Target, barrier-to-autointegration factor-like protein: MSSTSQKHRNFVSEPMGDKPVTALSGIGEVLGERLERQGFDKAYVVLGQFLLLRKDEELFTEWLKDTTHANVHQADSCTQCLRDWCNAFL

Starting nanobody, numbered sequentially along the chain: EVQLVESGGGLVQPGGSLRLSCAASGFDIYLDYGIGWVRRAPGKGEELVARIIVILGITSYADSVKGRFTISADISKNTAYLQMNSLRVEDTAVYYCAKGSRRSGTDYYNFDYWGQGTLVTVSS

Here is the predicted structure of the unmutated complex.
């Protein structure tokens, strides 16, 4: 059971292109700024990290929590968003 | 089959040091969600002492051991270590190496696989 937001559905419905990290479900202005400070300024860069971790959802979630201080719900939302995007386009 | 084999326990005086080892097989500690050291002392519950997620370089420690214990790993040997310095009597416990996973949608971790434990006794 996944509670998918409109933000989630919007993101996974099309190629991500040059979208900012704040287009990812679970990533608002505060978490987005934290990602940008660490060089993750586009959604595709965050996707790169997910792919480097071999799409391991538990590892990616842990990385996001550590890197941004996201709560578990924010981190899980972003992870699910990337997983579903990858399932649709890769 | 996942197996965890601890070693390095023993009797030590307060202020002393010990290094525990956890030889893992059946999985790659580099890619795992985390290997932890859990201790059980008489009359007390379980305490997660230290945890490492090797690929991410993330370590965490119980407040009771911060600054005294260090968790590390040697990927080539598929082995995790717990360096215990400045040992105290209250560190006396059976120490278990454990492998677990995070429950989806929570911050809660379950340890699904455990070693047999190694006894550490700190006394004069």
């Amino acid at each position: 059971m996944s509670s998918t937001s409109q933000k989630h559905r919007n993101f996974v419905s099309e190629p991500m292109g040059d979208k900012p990290v704040t287009a990812l479900s679970g990533i608002g202005e505060v978490l987005g700024e934290r990602l940008e400070r660490q060089g993750f300024d586009k959604a595709y860069v965050v996707l790169g990290q997910f792919l480097l971790l071999r799409k391991d959802e538990e590892l990616f979630t842990e990385w996001l929590k550590d890197t941004t201080h996201a709560n578990v719900h924010q981190a899980d939302s972003c992870t699910q968003c990337l997983r579903d995007w990858c399932n649709a386009f890769l | 089959e996942v197996q965890l084999v601890e070693s390095g326990g023993g009797l030590v005086q307060p202020g002393g040091s010990l290094r525990l080892s956890c030889a893992a097989s059946g999985f790659d500690i580099y890619l795992d969600y985390g290997i932890g050291w859990v201790r059980r002392a008489p009359g007390k519950g379980e305490e997660l002492v230290a945890r490492i997620i090797v690929i991410l370089g993330i370590t965490s420690y119980a407040d009771s051991v911060k600054g005294r214990f260090t968790i590390s790993a040697d990927i080539s040997k598929n082995t995790a270590y717990l360096q215990m310095n400045s040992l105290r009597v209250e560190d006396t416990a059976v120490y278990y190496c454990a492998k677990g996973s995070r429950r989806s949608g929570t911050d809660y971790y379950n340890f699904d696989y455990w070693g047999q434990g190694t006894l550490v006794t700190v006394s004069s």

All structures, and all judgments of whether a mutation strengthened, weakened or preserved binding, came from computation rather than measurement.

## Mutant 1

The nanobody's CDR2 mutations p.Arg51Lys and p.Ile58Phe greatly reduced predicted binding, so the starting sequence remained the working design. Arg51 had grazed target Glu62, and Ile58 had rested against target Asp66. The mutant could not be placed reliably on the target. A bulky ring may fit poorly beside Asp66, but either mutation could have been responsible.

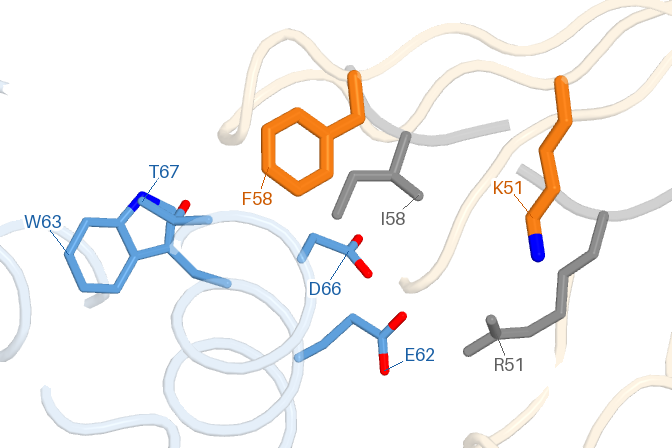
Mutations p.Ile58Phe and p.Arg51Lys, with old side chains in gray, new ones in orange, and target Glu62, Trp63, Asp66 and Thr67 in blue. Each close-up shows one of several predicted models, with close polar atoms joined by dashes; the text follows the consensus of the predictions, so the two can differ.

## Mutant 2

With p.Leu56Val and p.Asp107Gln, predicted affinity was much lower. Leu56 in CDR2 had nestled among target Leu53, Leu59, Glu62 and Trp63, while Asp107 in CDR3 had formed a salt bridge with target Lys65 and touched Val72. No dependable complex emerged. Valine's shorter reach and glutamine's lack of charge were both plausible costs.

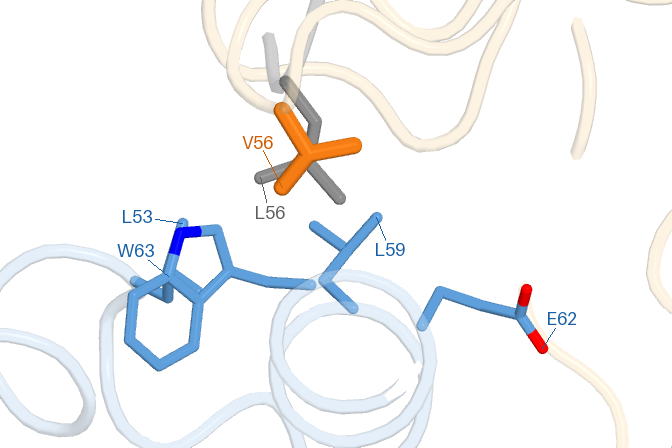
Mutation p.Leu56Val among target Leu53, Leu59, Glu62 and Trp63.

## Mutant 3

Combining p.Leu31His in CDR1 with p.Ser101Leu in CDR3 left predicted binding essentially unchanged, and neither was kept. His31 lay against target Arg54, whereas Leu31 had only brushed Arg54 and Leu59. Leu101 gave up serine's faint contact with target Glu58.

The nanobody also shifted, breaking the links from its Arg102 and Gly105 to target Asp76 and from its Asp107 to target Lys65. The contacts did not explain why these losses were tolerated.

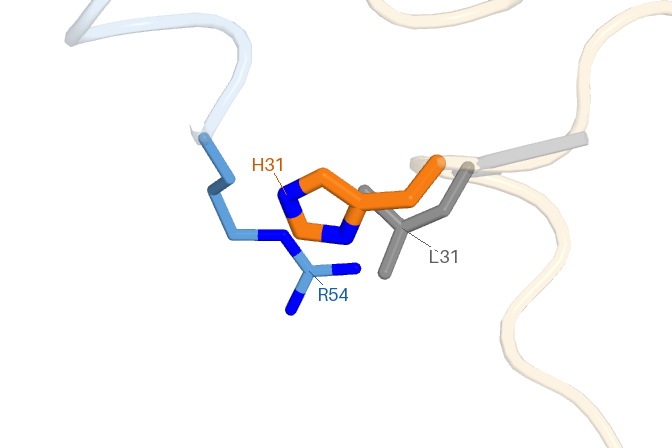
Mutation p.Leu31His beside target Arg54.

## Mutant 4

Predicted binding fell sharply with p.Ile58Val and p.Asp107Phe. Valine shortened the side chain that had met target Asp66, and phenylalanine removed the charge that had paired with target Lys65. Both losses may have mattered, although the model was too uncertain to show the new contacts.

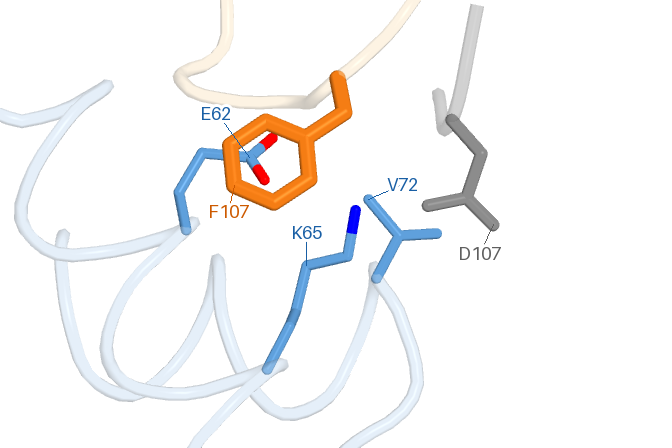
Mutation p.Asp107Phe, overlaid on the earlier design's pose, with target Glu62, Lys65 and Val72.

## Mutant 5

The pair p.Leu56Phe and p.Tyr109Trp lowered predicted affinity. Tyr109 in CDR3 had hydrogen-bonded to target Glu62, and tryptophan lacks its hydroxyl group. Phenylalanine stayed hydrophobic but may have crowded the patch around target Leu59 and Trp63. Without a reliable binding geometry, neither explanation could be confirmed.

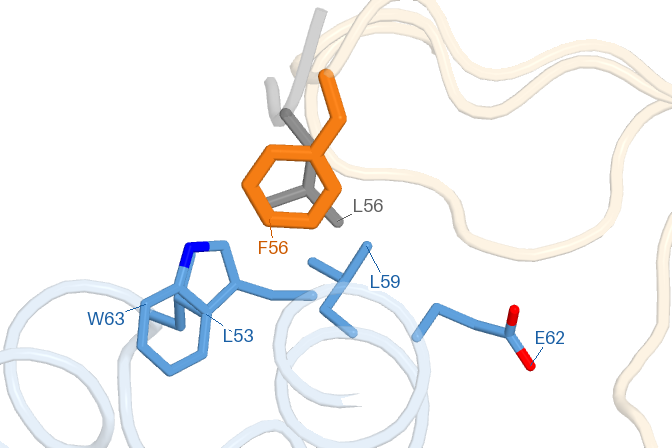
Mutation p.Leu56Phe with target Leu53, Leu59, Glu62 and Trp63.

## Mutant 6

Introducing p.Leu31Asn and p.Asp107Leu reduced predicted binding. Leu31 had made only marginal contacts, so the loss of Asp107 was the likelier cause. Leucine at 107 might suit target Val72, but it could not balance the charge of target Lys65. The mutant's position on the target remained unresolved.

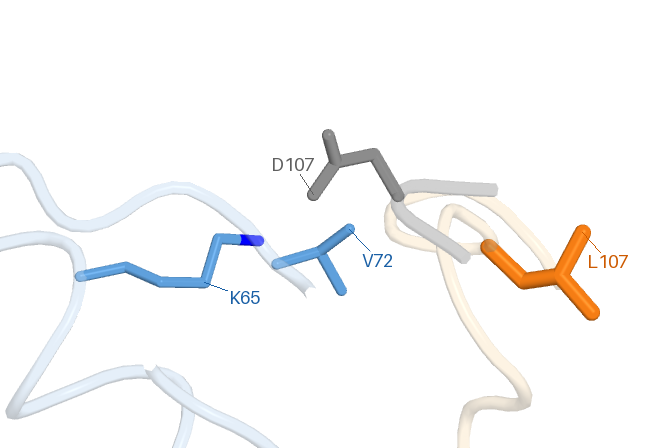
Mutation p.Asp107Leu, superimposed on the earlier design's pose, near target Lys65 and Val72.

## Mutant 7

Predicted affinity was far lower after p.Ile58His and p.Asp107Glu. Histidine put a polar ring where isoleucine had leaned on target Asp66. Glutamate preserved the negative charge, but its extra methylene may have misaligned the pairing with target Lys65. No trustworthy pose was available to distinguish these effects.

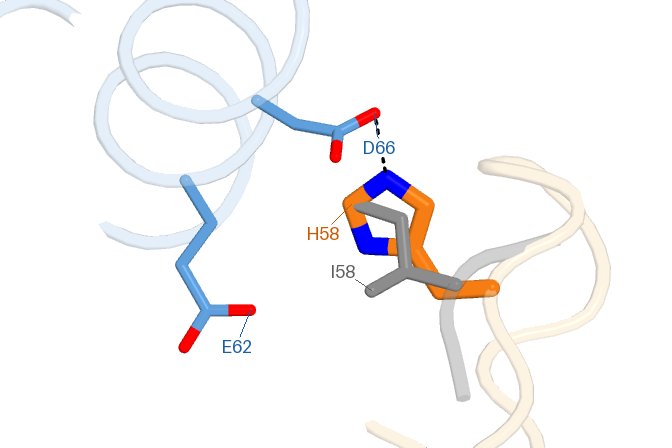
Mutation p.Ile58His near target Glu62 and Asp66.

## Mutant 8

The adjacent CDR3 mutations p.Gly105Met and p.Thr106Phe weakened predicted binding. The Gly105 backbone had hydrogen-bonded to target Asp76, and Thr106 had skimmed target Val72. Glycine permits backbone angles that other residues disfavor, so the larger side chains may have reshaped the loop, though their contacts could not be established.

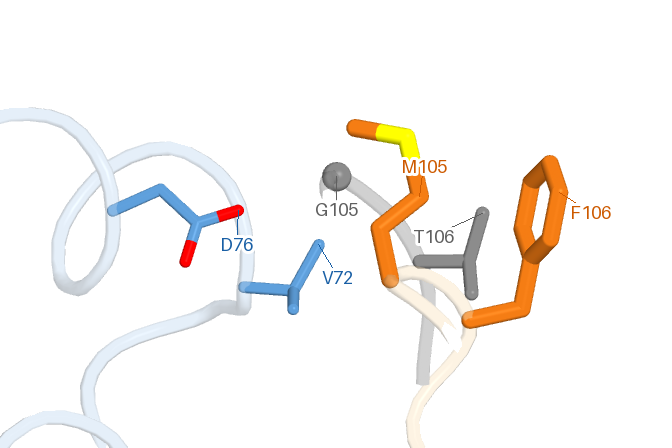
Mutations p.Gly105Met and p.Thr106Phe with target Val72 and Asp76.

## Mutant 9

With p.Tyr33Arg and p.Phe111Tyr, predicted binding improved, and this mutant became the working design. Tyr33 in CDR1 had simply rested against target Glu58. Arg33 kept that contact, added packing against target Leu59, and formed salt bridges with Asp56 and Glu58.

Arginine seemed well matched to this site, offering a positive tip to the acids and a hydrocarbon stem for packing. Position 111 in CDR3 made no lasting target contact before or after, which pointed to Arg33 without isolating its effect.

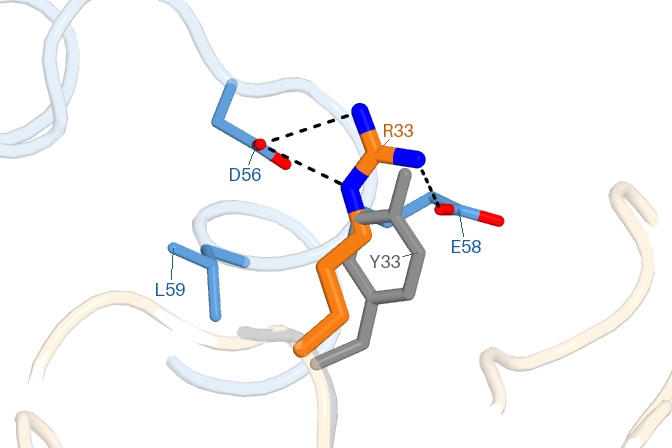
Mutation p.Tyr33Arg with target Asp56, Glu58 and Leu59.

## Mutant 10

Adding p.Arg51Tyr and p.Leu56Ile to the new working design greatly reduced predicted binding. Tyrosine removed a positive charge near target Glu62. Isoleucine, which branches closer to the backbone than leucine, may have fitted the target's hydrophobic patch less well. The model offered no convincing arrangement in which to check this.

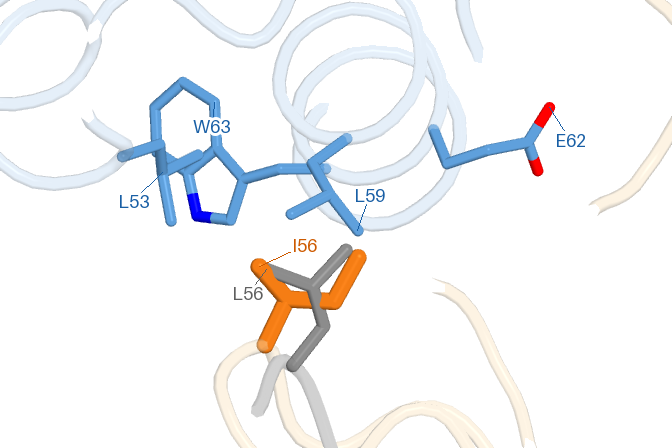
Mutation p.Leu56Ile among target Leu53, Leu59, Glu62 and Trp63.

## Mutant 11

When p.Leu56Ile was paired with p.Arg33Glu, predicted affinity was again much lower. Glu33 still lay against target Glu58 and Leu59, but the salt bridges were gone and its negative charge sat near target Asp56, probably causing repulsion. Ile56 retained target Leu53, Glu62 and Trp63 but lost Leu59. A hydrogen bond from nanobody Ser101 to target Glu58, present in the working design, also disappeared.

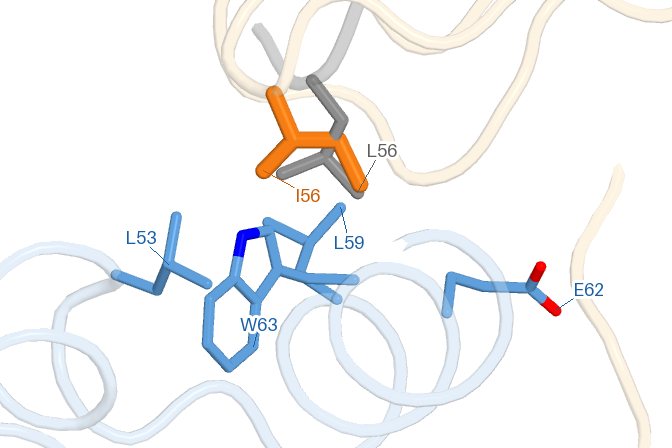
Mutation p.Leu56Ile with target Leu53, Leu59, Glu62 and Trp63.

## Mutant 12

Together, p.Arg33Tyr and p.Gly34Leu caused a large drop in predicted binding. Restoring tyrosine removed the charge that had engaged target Asp56 and Glu58. Neighboring Gly34 had no persistent target contact, but a leucine there may have disturbed CDR1 itself. The mutant had no well-defined placement.

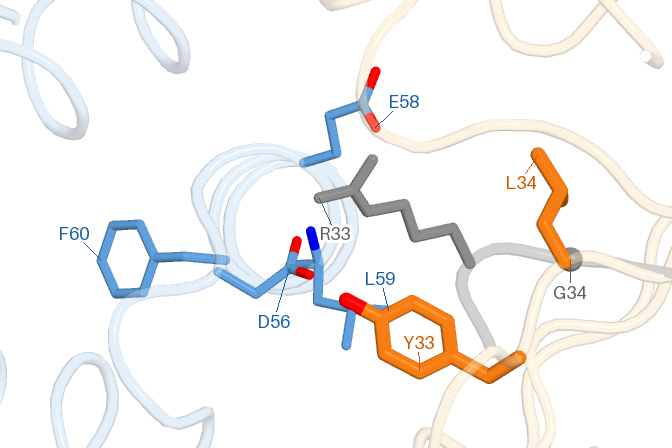
Mutations p.Arg33Tyr and p.Gly34Leu, overlaid on the earlier design's pose, with target Asp56, Glu58, Leu59 and Phe60.

## Mutant 13

The mutations p.Arg33Lys and p.Ile55Phe gave far lower predicted affinity. Lysine kept the charge but lacked arginine's broad guanidinium group, which may help span target Asp56 and Glu58. Phenylalanine added bulk where Ile55 in CDR2 had fitted against target Leu53 and Leu59. The uncertain complex left both explanations open.

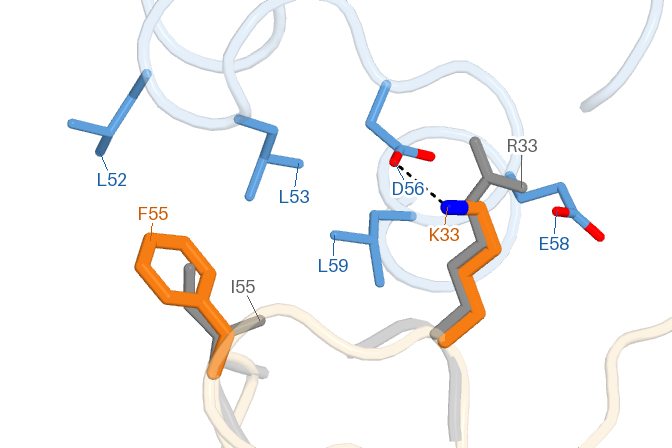
Mutations p.Arg33Lys and p.Ile55Phe with target Leu53, Asp56, Glu58 and Leu59.

## Mutant 14

Predicted binding was greatly reduced by p.Leu56Met with p.Ser101Arg. Flexible methionine may have filled the patch around target Leu59 and Trp63 less snugly than leucine. Arginine could in principle attract target Glu58, but was perhaps too large to replace serine's hydrogen bond to it. Neither new side chain could be located with confidence.

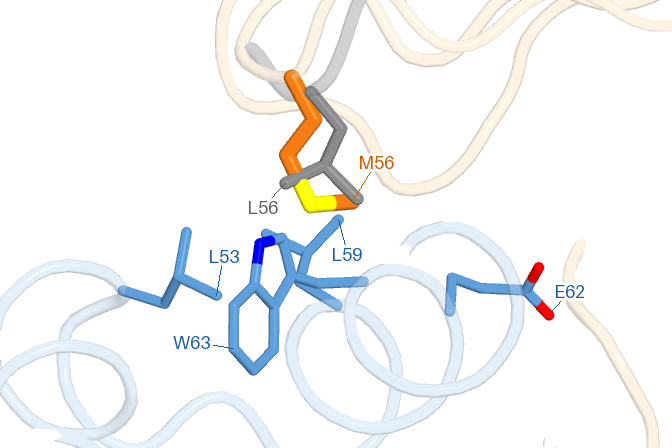
Mutation p.Leu56Met among target Leu53, Leu59, Glu62 and Trp63.

## Mutant 15

Introducing p.Leu31Lys and p.Ile53Lys lowered predicted affinity steeply. In the working design, Leu31 lay against target Arg54, where lysine risked repulsion. Ile53 in CDR2 lay against target Glu62, yet offering an opposite charge there did not rescue the mutant, for which no credible binding mode was found.

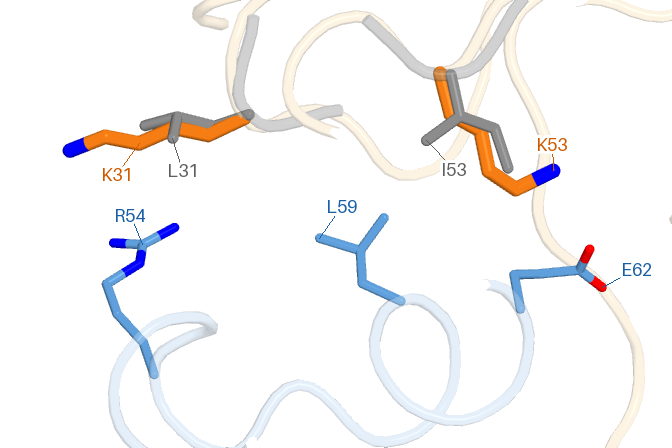
Mutations p.Ile53Lys and p.Leu31Lys with target Arg54, Leu59 and Glu62.

## Mutant 16

With p.Ile53Arg and p.Ser104Arg, predicted binding was greatly reduced. Arg53 exchanged packing against target Glu62 for a salt bridge. In CDR3, Ser104 had grazed target Asp76, whereas Arg104 paired with target Glu57 but approached the like-charged Arg83.

Target Glu58 gained a salt bridge to nanobody Arg102 while losing its bonds to Arg33 and Ser101, and Arg33 also left target Leu59. The new ion pairs apparently did not repay the disruption of the existing network.

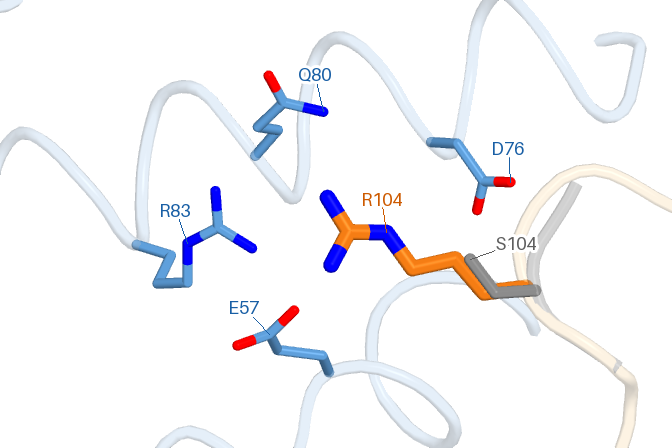
Mutation p.Ser104Arg with target Glu57, Asp76, Gln80 and Arg83.

## Mutant 17

Predicted affinity was higher with p.Leu31Trp and p.Ser104Asn, and both entered the working design. Trp31 maintained the packing against target Arg54 and extended it to Leu53. A broad indole ring can lie along an arginine while covering nearby nonpolar surface, which probably helped. Asn104, like serine, only brushed target Asp76, although a contribution from it could not be excluded.

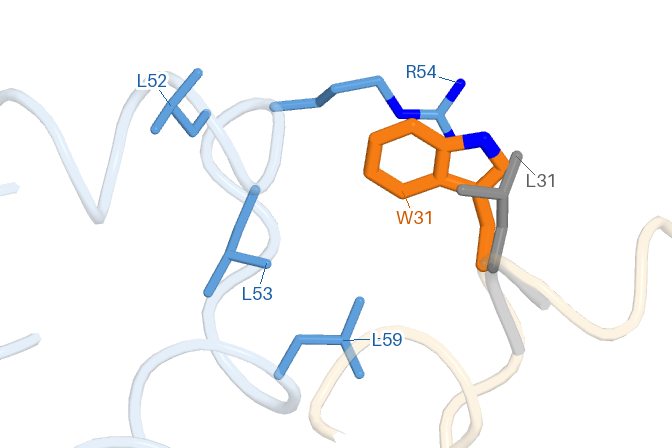
Mutation p.Leu31Trp with target Leu52, Leu53, Arg54 and Leu59.

## Mutant 18

Combining p.Trp31Leu with p.Arg33Asn sharply reduced predicted binding. Leu31 still met target Arg54, but both it and nanobody Ile55 lacked the earlier contact with target Leu53. Asn33 packed against target Glu58 and Leu59 and hydrogen-bonded to Glu58, yet its neutral amide could form no salt bridges. Poorer packing and weaker charge attraction probably both contributed.

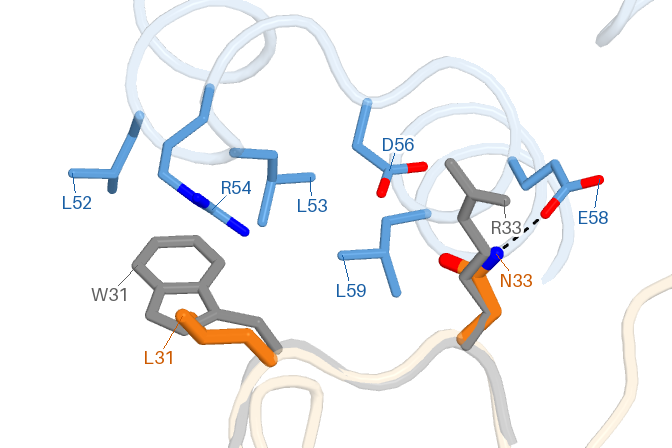
Mutations p.Arg33Asn and p.Trp31Leu with target Leu53, Arg54, Asp56, Glu58 and Leu59.

## Mutant 19

The CDR3 pair p.Arg102Leu and p.Asn104Asp lowered predicted affinity and was not kept. Despite lying near target Lys65, Arg102 had formed salt bridges with Glu62 and Asp76, whereas Leu102 only skimmed target Glu58 and Glu62. Asp104 made no stable contact, perhaps being repelled by target Asp76, and the backbone hydrogen bond from nanobody Gly105 to that residue was lost.

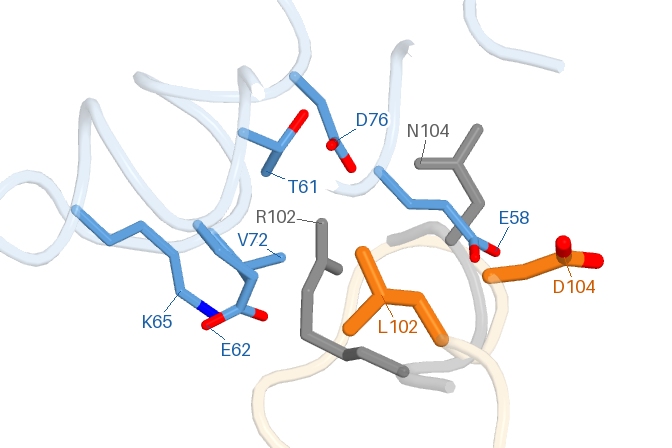
Mutations p.Arg102Leu and p.Asn104Asp with target Glu58, Glu62, Lys65 and Asp76.

## The final design

Mutant 17, carrying p.Leu31Trp, p.Tyr33Arg, p.Ser104Asn and p.Phe111Tyr, was the best design overall. Its predicted binding was greatly improved over the starting nanobody, and its interface was modelled with moderate confidence.

Final sequence: EVQLVESGGGLVQPGGSLRLSCAASGFDIYWDRGIGWVRRAPGKGEELVARIIVILGITSYADSVKGRFTISADISKNTAYLQMNSLRVEDTAVYYCAKGSRRNGTDYYNYDYWGQGTLVTVSS

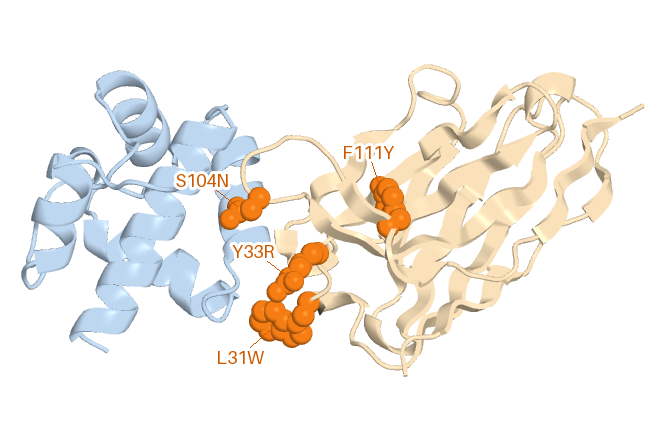
The whole final complex, with the target in pale blue, the nanobody in pale orange, and side chains that differ from the start as orange spheres.

Because mutations came in pairs, the preferences at individual positions remained inferences. The predictions favored close hydrophobic packing around target Leu53, Leu59 and Trp63, supplied by nanobody Ile55 and Leu56 and extended toward target Arg54 by a large aromatic residue at 31. Isoleucines at nanobody positions 53 and 58 packed against target Glu62 and Asp66. Every mutant that altered one of these CDR2 residues fared worse, even when the replacement was conservative.

Around this core, the predictions favored well-placed polar groups on the nanobody: Arg33 for target Asp56 and Glu58, Arg102 for Glu62 and Asp76, and Asp107 for Lys65, although one shifted pose tolerated losing CDR3 salt bridges. The nanobody's small Ser101, flexible Gly105 and Tyr109 supplied hydrogen bonds. The changes to avoid were reshaping the aliphatic CDR2 side chains, replacing Arg33, placing like charges together, and adding salt bridges at the expense of established contacts.